# Side-chain substitutions in a minibinder against a DUF86 protein

The target was a DUF86 domain-containing protein from a Thermoprotei archaeon, possibly a single domain of it.

Target sequence: MSVDKEYVKKITVEIKDTVHEILVITSRPFDDLSRSDLMAIRYYLIVLAEALSSLALHIARRALGKKPLTPIEAFRILRDHHLITSEECDDIIKLVRLRNLLVHRYWTIDDKRIYDNIKKNFRELLGVVDKIARYVQVL

Starting 91-residue minibinder: NDELREAFEEFQRAQQRFADAVRRNPGAKEISPEVLEAVKEFFKAAYKFAKEYRDDDDDDDYEEDRLILQFSFNFDFFRFQLAEYLKKLLQ

The predicted pose of the binder on its target:
Amino acid sequence: MSVDKEYVKKITVEIKDTVHEILVITSRPFDDLSRSDLMAIRYYLIVLAEALSSLALHIARRALGKKPLTPIEAFRILRDHHLITSEECDDIIKLVRLRNLLVHRYWTIDDKRIYDNIKKNFRELLGVVDKIARYVQVL
Amino acid sequence: NDELREAFEEFQRAQQRFADAVRRNPGAKEISPEVLEAVKEFFKAAYKFAKEYRDDDDDDDYEEDRLILQFSFNFDFFRFQLAEYLKKLLQ
């Protein structure tokens, strides 16, 4: 099996665009965000988690010869192969678990907590995506 | 691969039945028989999908990638739902 470099290029653009959209919305104070803004953040977080998971599954399977059954397993495989750091892996896994809560609306969503976490370190995802894209280019 | 797609669809239905069983059995002080049966059916369906996925040598496309992505998220959410259900039994 081989990595689909065109797919990786397309998915990394989608991830970067999605991170950008989230950062634009959260550039304003939380109290200034409308209900529509909060729903947009939730939607973009779902898209982001799914795109990152799709990328990790693709890399684990086609570049590393593994067959993970979960996105969390896929990210741990990437960590174990030094494509992402342990801290990056832990942060992405939290995002994947947040996506499940958002999609299923299992309980009350704490939009303020989500906002605060985005303000803290969300830009680091751009660096993760760039590292993976560069790795794929030299395959 | 019709077998992988069919296995995924069975897995989706098992997940739905589990969610419904939990919803129908709120406030249980012990594991509801309905919930227990739904758990057993879910693991059977998940195992069947995992077996079909591992046995599939024809890796030409994005449909397999999409199915494993959906399976992965749904399985992780099932574990969360089950943990929450069991946590309530221990209160």
């Amino acid at each position: 099996m081989s990595v689909d470099k065109e797919y990786v290029k397309k998915i990394t653009v989608e991830i970067k665009d999605t991170v950008h959209e989230i950062l634009v919305i959260t550039s304003r104070p939380f109290d200034d965000l409308s209900r529509s803004d909060l729903m947009a953040i939730r939607y973009y977080l779902i898209v982001l988690a799914e795109a990152l998971s799709s990328l990790a599954l693709h890399i684990a399977r086609r570049a590393l010869g593994k067959k993970p059954l979960t996105p969390i397993e896929a990210f741990r495989i990437l960590r174990d192969h030094h494509l992402i750091t342990s801290e990056e892996c832990d942060d992405i896994i939290k995002l994947v678990r947040l996506r499940n809560l958002l999609v299923h609306r299992y309980w009350t969503i704490d939009d303020k907590r989500i906002y605060d976490n985005i303000k803290k370190n969300f830009r680091e995802l751009l660096g993760v995506v760039d590292k993976i894209a560069r790795y794929v280019q030299v395959l | 691969n019709d077998e992988l797609r069919e296995a995924f669809e069975e897995f989706q239905r098992a997940q739905q039945r589990f969610a419904d069983a939990v919803r129908r059995n709120p406030g249980a002080k012990e594991i509801s028989p309905e919930v227990l049966e739904a758990v057993k059916e879910f693991f059977k369906a998940a195992y069947k999908f995992a077996k079909e996925y591992r046995d599939d040598d024809d890796d030409d496309d994005y449909e397999e990638d999409r199915l494993i992505l959906q399976f992965s998220f749904n399985f992780d959410f099932f574990r969360f739902q089950l943990a929450e259900y069991l946590k309530k039994l221990l209160q």

The target site comprised helical residues, including L57, H58, R61, R62 and N100, and loops bearing M1, K67, L69, Y106 and W107. The binder faced it with helices 2 and 3 and the acidic loop between them. All structures and binding outcomes here were computed, and none was measured. Each mutant was built from and compared with the template, the best design up to that point.

## 1. F77Q

F77, in binder helix 3, packed against target N100, H104 and Y106. Predicted binding was stronger with glutamine, and this mutant became the template. Q77 kept only the H104 contact, while binder D76 gained packing on N100 and binder F80 on H104. A slimmer, polar side chain may have let its neighbours settle against this partly polar patch.

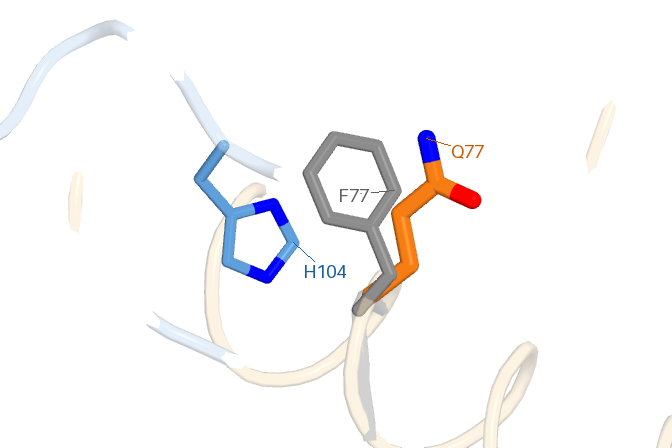
F77Q beside target H104, with the old binder overlaid on the new pose (old side chain gray, new orange, target residues blue). Here and below, any dashes link polar atoms that lie close in one sampled model; the text goes by what most predictions agree on, which may be fewer bonds.

## 2. D56Q, D58W, D60V

In the binder loop, D56 made a backbone hydrogen bond to target K67, D58 grazed target R61, and D60 rested on target M1. Predicted binding was essentially unchanged, so the template stayed. W58 packed on R61, but Q56 and V60 made only marginal contact, and binder E64 lost its salt bridge to R61. Gains and losses may have cancelled.

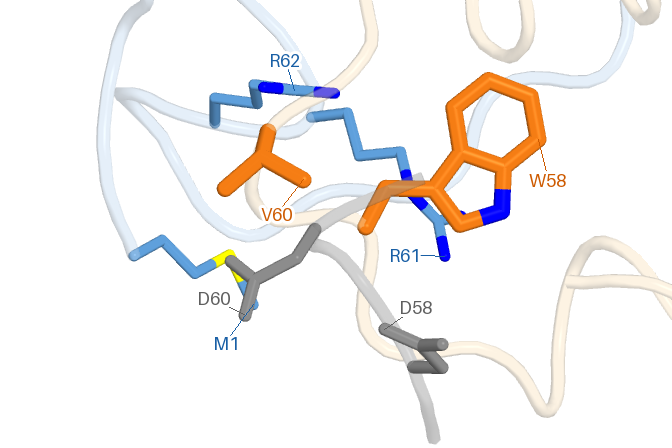
D60V and D58W with target M1, R61 and R62.

## 3. R54L

R54, in binder helix 2, lay against target L69. Leucine was expected neither to help nor to hurt and was not kept. L54 only brushed target K67, and binder Y53 gained a hydrogen bond to the target P68 backbone. The arginine's packing appeared dispensable.

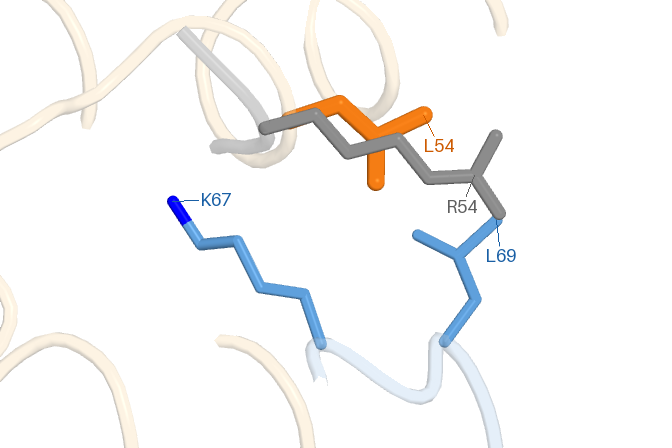
R54L with target K67 and L69.

## 4. Y62K

Y62, in binder helix 3, hydrogen-bonded to target D4 and packed on it and on target R62. The substitution left predicted binding about level, and the template stood. K62 scarcely reached D4 despite their opposite charges, suggesting that the tyrosine's hydrogen bond contributed little.

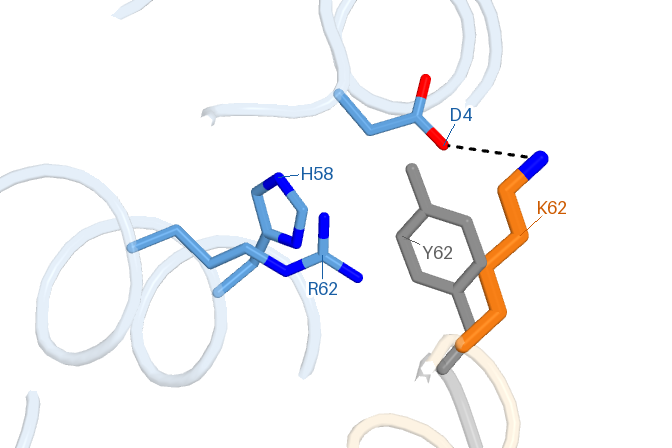
Y62K with target D4, H58 and R62.

## 5. R54M

Binder R54, which rested on target L69, was next replaced by methionine. Predicted binding showed no clear change, and arginine was retained. M54 packed on target K67 instead. As with leucine, a hydrophobic side chain seemed tolerated here without offering an advantage.

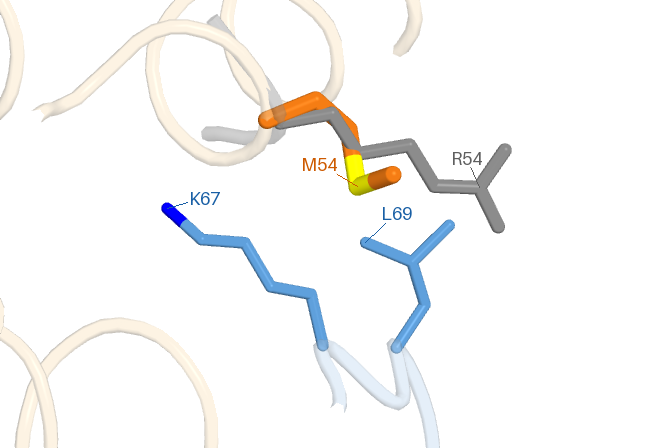
R54M with target K67 and L69.

## 6. D58Y

Binder loop residue D58 lay just within reach of target R61. Tyrosine was predicted to make little difference and was not adopted. Y58 packed on target M1 and R61, but binder D59 lost its hold on M1, so the ring may largely have traded one contact for another.

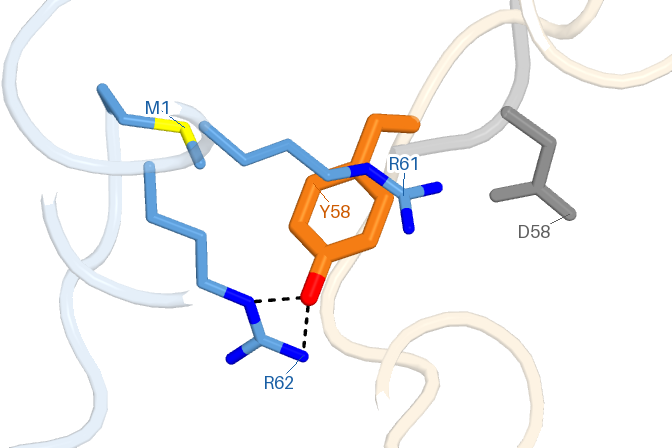
D58Y with target M1, R61 and R62.

## 7. R54Y, L69E, F71G

Binder R54 packed on target L69, which binder F71 also grazed, while the binder's own L69, in helix 3, sat against target S54 and L57. Predicted binding was weaker, and the mutant was dropped. It could not be placed reliably on the target. A charge against target L57 or a helix-destabilizing glycine could have been responsible, but the effects were not separated.

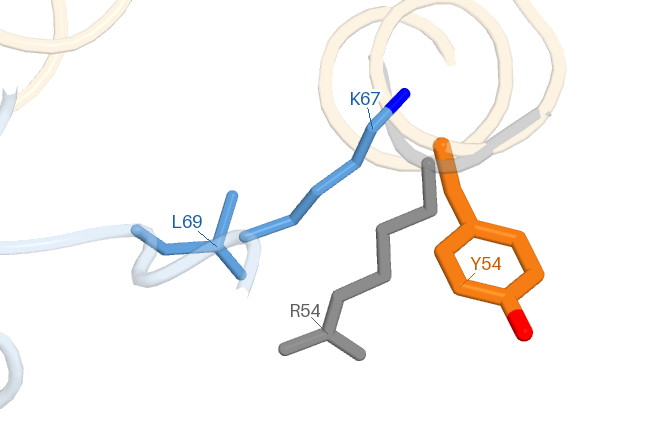
R54Y with target K67 and L69, the mutant overlaid on the template's pose.

## 8. D59R, Y62Q, D65W

Binder D59 touched target M1 and formed a salt bridge with target K67, and binder Y62 contacted target D4 and R62. D65, in binder helix 3, hydrogen-bonded to target H58 and paired with target R61 and R62. The combination was predicted to diminish binding and was discarded. No dependable pose emerged. Removing acids and adding an arginine plausibly clashed with this basic surface.

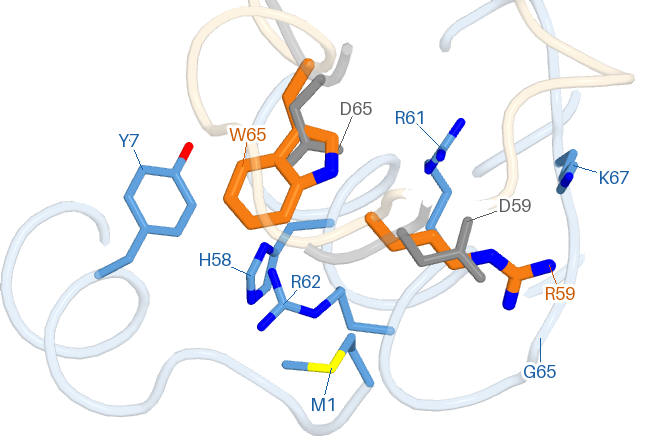
D59R and D65W with target M1, Y7, H58, R61, R62, G65 and K67.

## 9. D58L, Y62L, E84D

Binder D58 grazed target R61, binder Y62 contacted target D4 and R62, and E84, late in binder helix 3, had no persistent partner. Together the substitutions were predicted to boost binding, and all entered the template. L58 nestled against target M1, G65 and K67, L62 against target Y7, and D84 against target Y106. The leucines may have covered nonpolar surface more effectively, although no substitution could be credited alone.

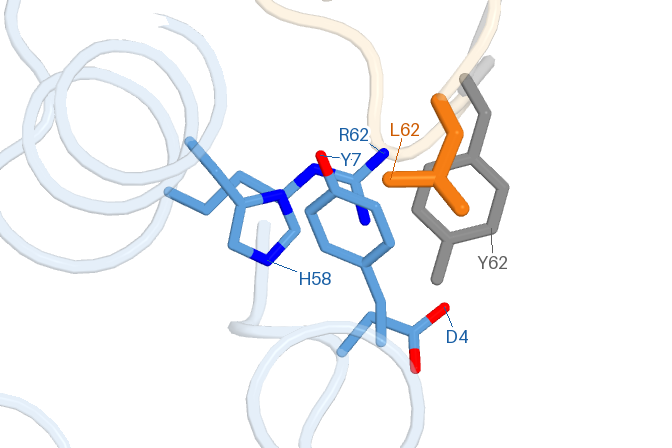
Y62L with target D4, Y7, H58 and R62.

## 10. D65N, F71M, Q77M

In binder helix 3, D65 bonded to target H58, R61 and R62, F71 packed on target L69, and Q77 on target H104. Predicted binding was much weaker, so the template was kept. N65 hydrogen-bonded to target S54 and R61 but could form no salt bridges. M71 lost steady contact, while M77 still met H104. The missing charge was a likely contributor, possibly alongside the missing ring.

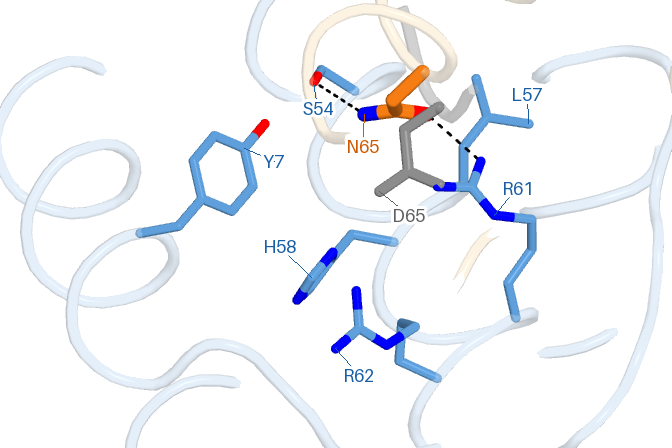
D65N with target Y7, S54, L57, H58, R61 and R62.

## 11. D65Y, F73I, F80W

Binder D65 engaged target H58, R61 and R62. Along the same helix, F73 packed on target E50 and R99, and F80 on target N100, L101, H104 and W107. This set was expected to hurt binding severely and was rejected. Its pose was too uncertain to interpret. Loss of the acid or a poor fit at either phenylalanine site could explain the result.

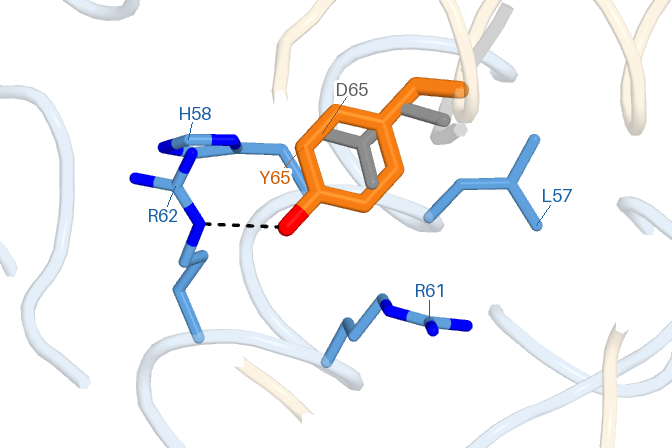
D65Y with target L57, H58, R61 and R62.

## 12. D65E

Binder D65, with its hydrogen bond to target H58 and salt bridges to target R61 and R62, was changed alone. Glutamate was expected to help, and the mutant became the template. E65 preserved those bonds and added packing on target L57, H58 and R61. The extra methylene probably improved the fit while retaining the charge.

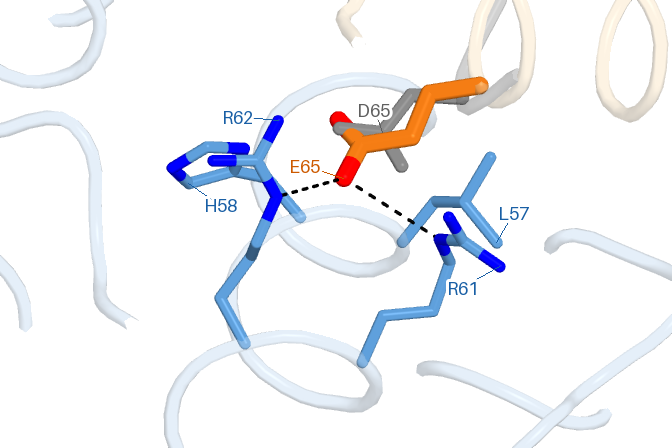
D65E with target L57, H58, R61 and R62.

## 13. D59T, D61S, I68V

In the binder loop, D59 now only skimmed target M1, R61 and R62, and D61 skimmed R62. I68, in binder helix 3, packed on target L57, R61 and L69. Predicted binding was stronger, and all three substitutions were carried forward. T59 made a backbone hydrogen bond to R61, S61 remained peripheral, and V68 still met L57 and L69. Binder L69 also reached target P71. Shedding unpaired acids or trimming position 68 may have allowed closer seating.

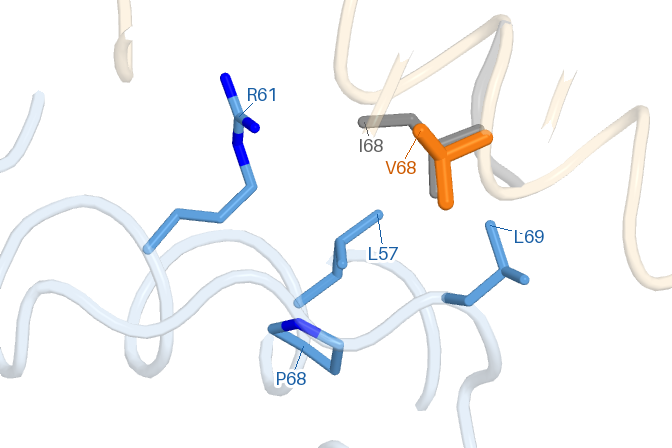
I68V with target L57, R61, P68 and L69.

## 14. F49Y, F71I, Q81E

F49, in binder helix 2, grazed target L69, against which binder F71 packed. Binder Q81 lightly touched target Y106. The mutant was predicted to diminish binding sharply and was set aside. Y49 and E81 remained marginal, I71 had no stable contact, and binder T59 lost its bond to target R61. Losing the F71 ring may have mattered, but these modest contact changes did not fully explain the drop.

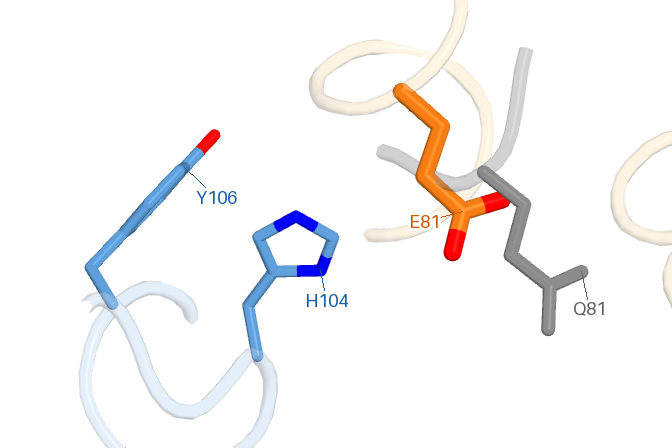
Q81E with target H104 and Y106.

## 15. R54L, D57P, F80A

Binder R54 and loop residue D57 both brushed target K67, while binder F80 packed among target N100, L101, H104, Y106 and W107. Predicted binding was far weaker, leaving the template in place. No reliable complex was obtained. Since R54L alone had been neutral on an earlier template, the likelier causes were removal of the F80 ring or distortion of the loop by proline.

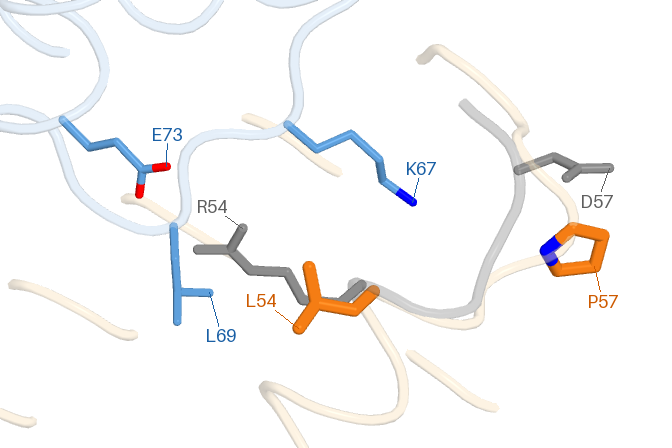
R54L and D57P with target K67, L69 and E73, the mutant overlaid on the template's pose.

## 16. R54Y, E64R, S72E

Binder R54 grazed target K67. In binder helix 3, E64 formed a salt bridge with target R61, and S72 packed on target T70. These substitutions were expected to hurt binding greatly and were not retained. Y54 packed on target K67 and L69, and E72 on target T70 and P71. However, R64 hardly met R61, and binder L58 and T59 also lost their contacts with it. Repulsion between the arginines plausibly outweighed the added packing.

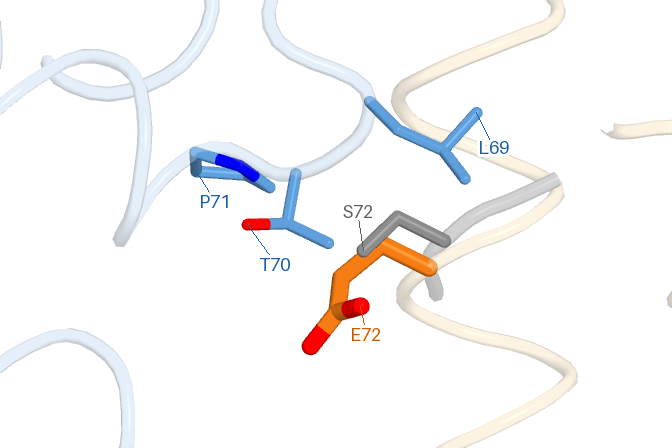
S72E with target L69, T70 and P71.

## Final design and target preferences

The best design was mutant 13, carrying D58L, D59T, D61S, Y62L, D65E, I68V, Q77Q's parent substitution F77Q, and E84D. Its interface was modelled with confidence, and its predicted binding was much stronger than that of the starting design.

Final sequence: NDELREAFEEFQRAQQRFADAVRRNPGAKEISPEVLEAVKEFFKAAYKFAKEYRDDDLTDSLEEERLVLQFSFNFDQFRFQLADYLKKLLQ

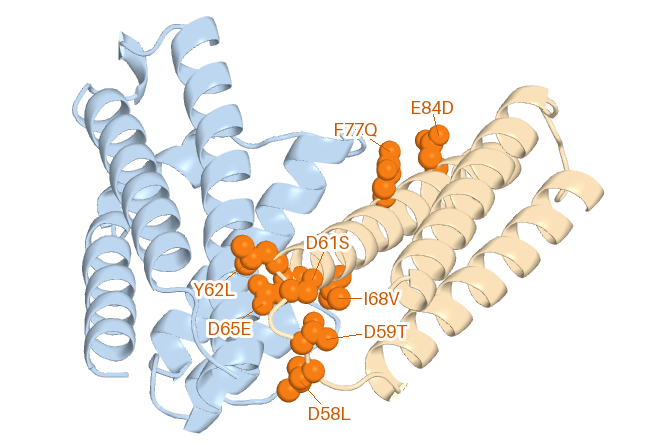
The final complex, with the target pale blue, the binder pale orange and side chains differing from the start as orange spheres.

The predictions favored acids at binder positions 64 and 65, facing target R61 and R62, with glutamate preferred over aspartate at 65. They also favored nonpolar packing by binder V68, L69 and F71 around target S54, L57, L69 and P71, and phenylalanines at 73 and 80, the latter against target L101, Y106 and W107. Glutamine suited position 77, beside target H104, better than phenylalanine. Binder Y53, bonded to target R61, K67 and P68, and D76, bonded to target N100, also supported the modelled interface but were never varied.

At the periphery, the favored design had leucines at 58 and 62, small polar residues at 59 and 61, and aspartate at 84. Aromatics at 58, and leucine or methionine at 54, brought no predicted gain. The predictions argued against removing the charge at 65, reversing it at 64, introducing one at 69, or replacing F71, F73 or F80. Those warnings all came from combined substitutions, so their individual costs remained uncertain.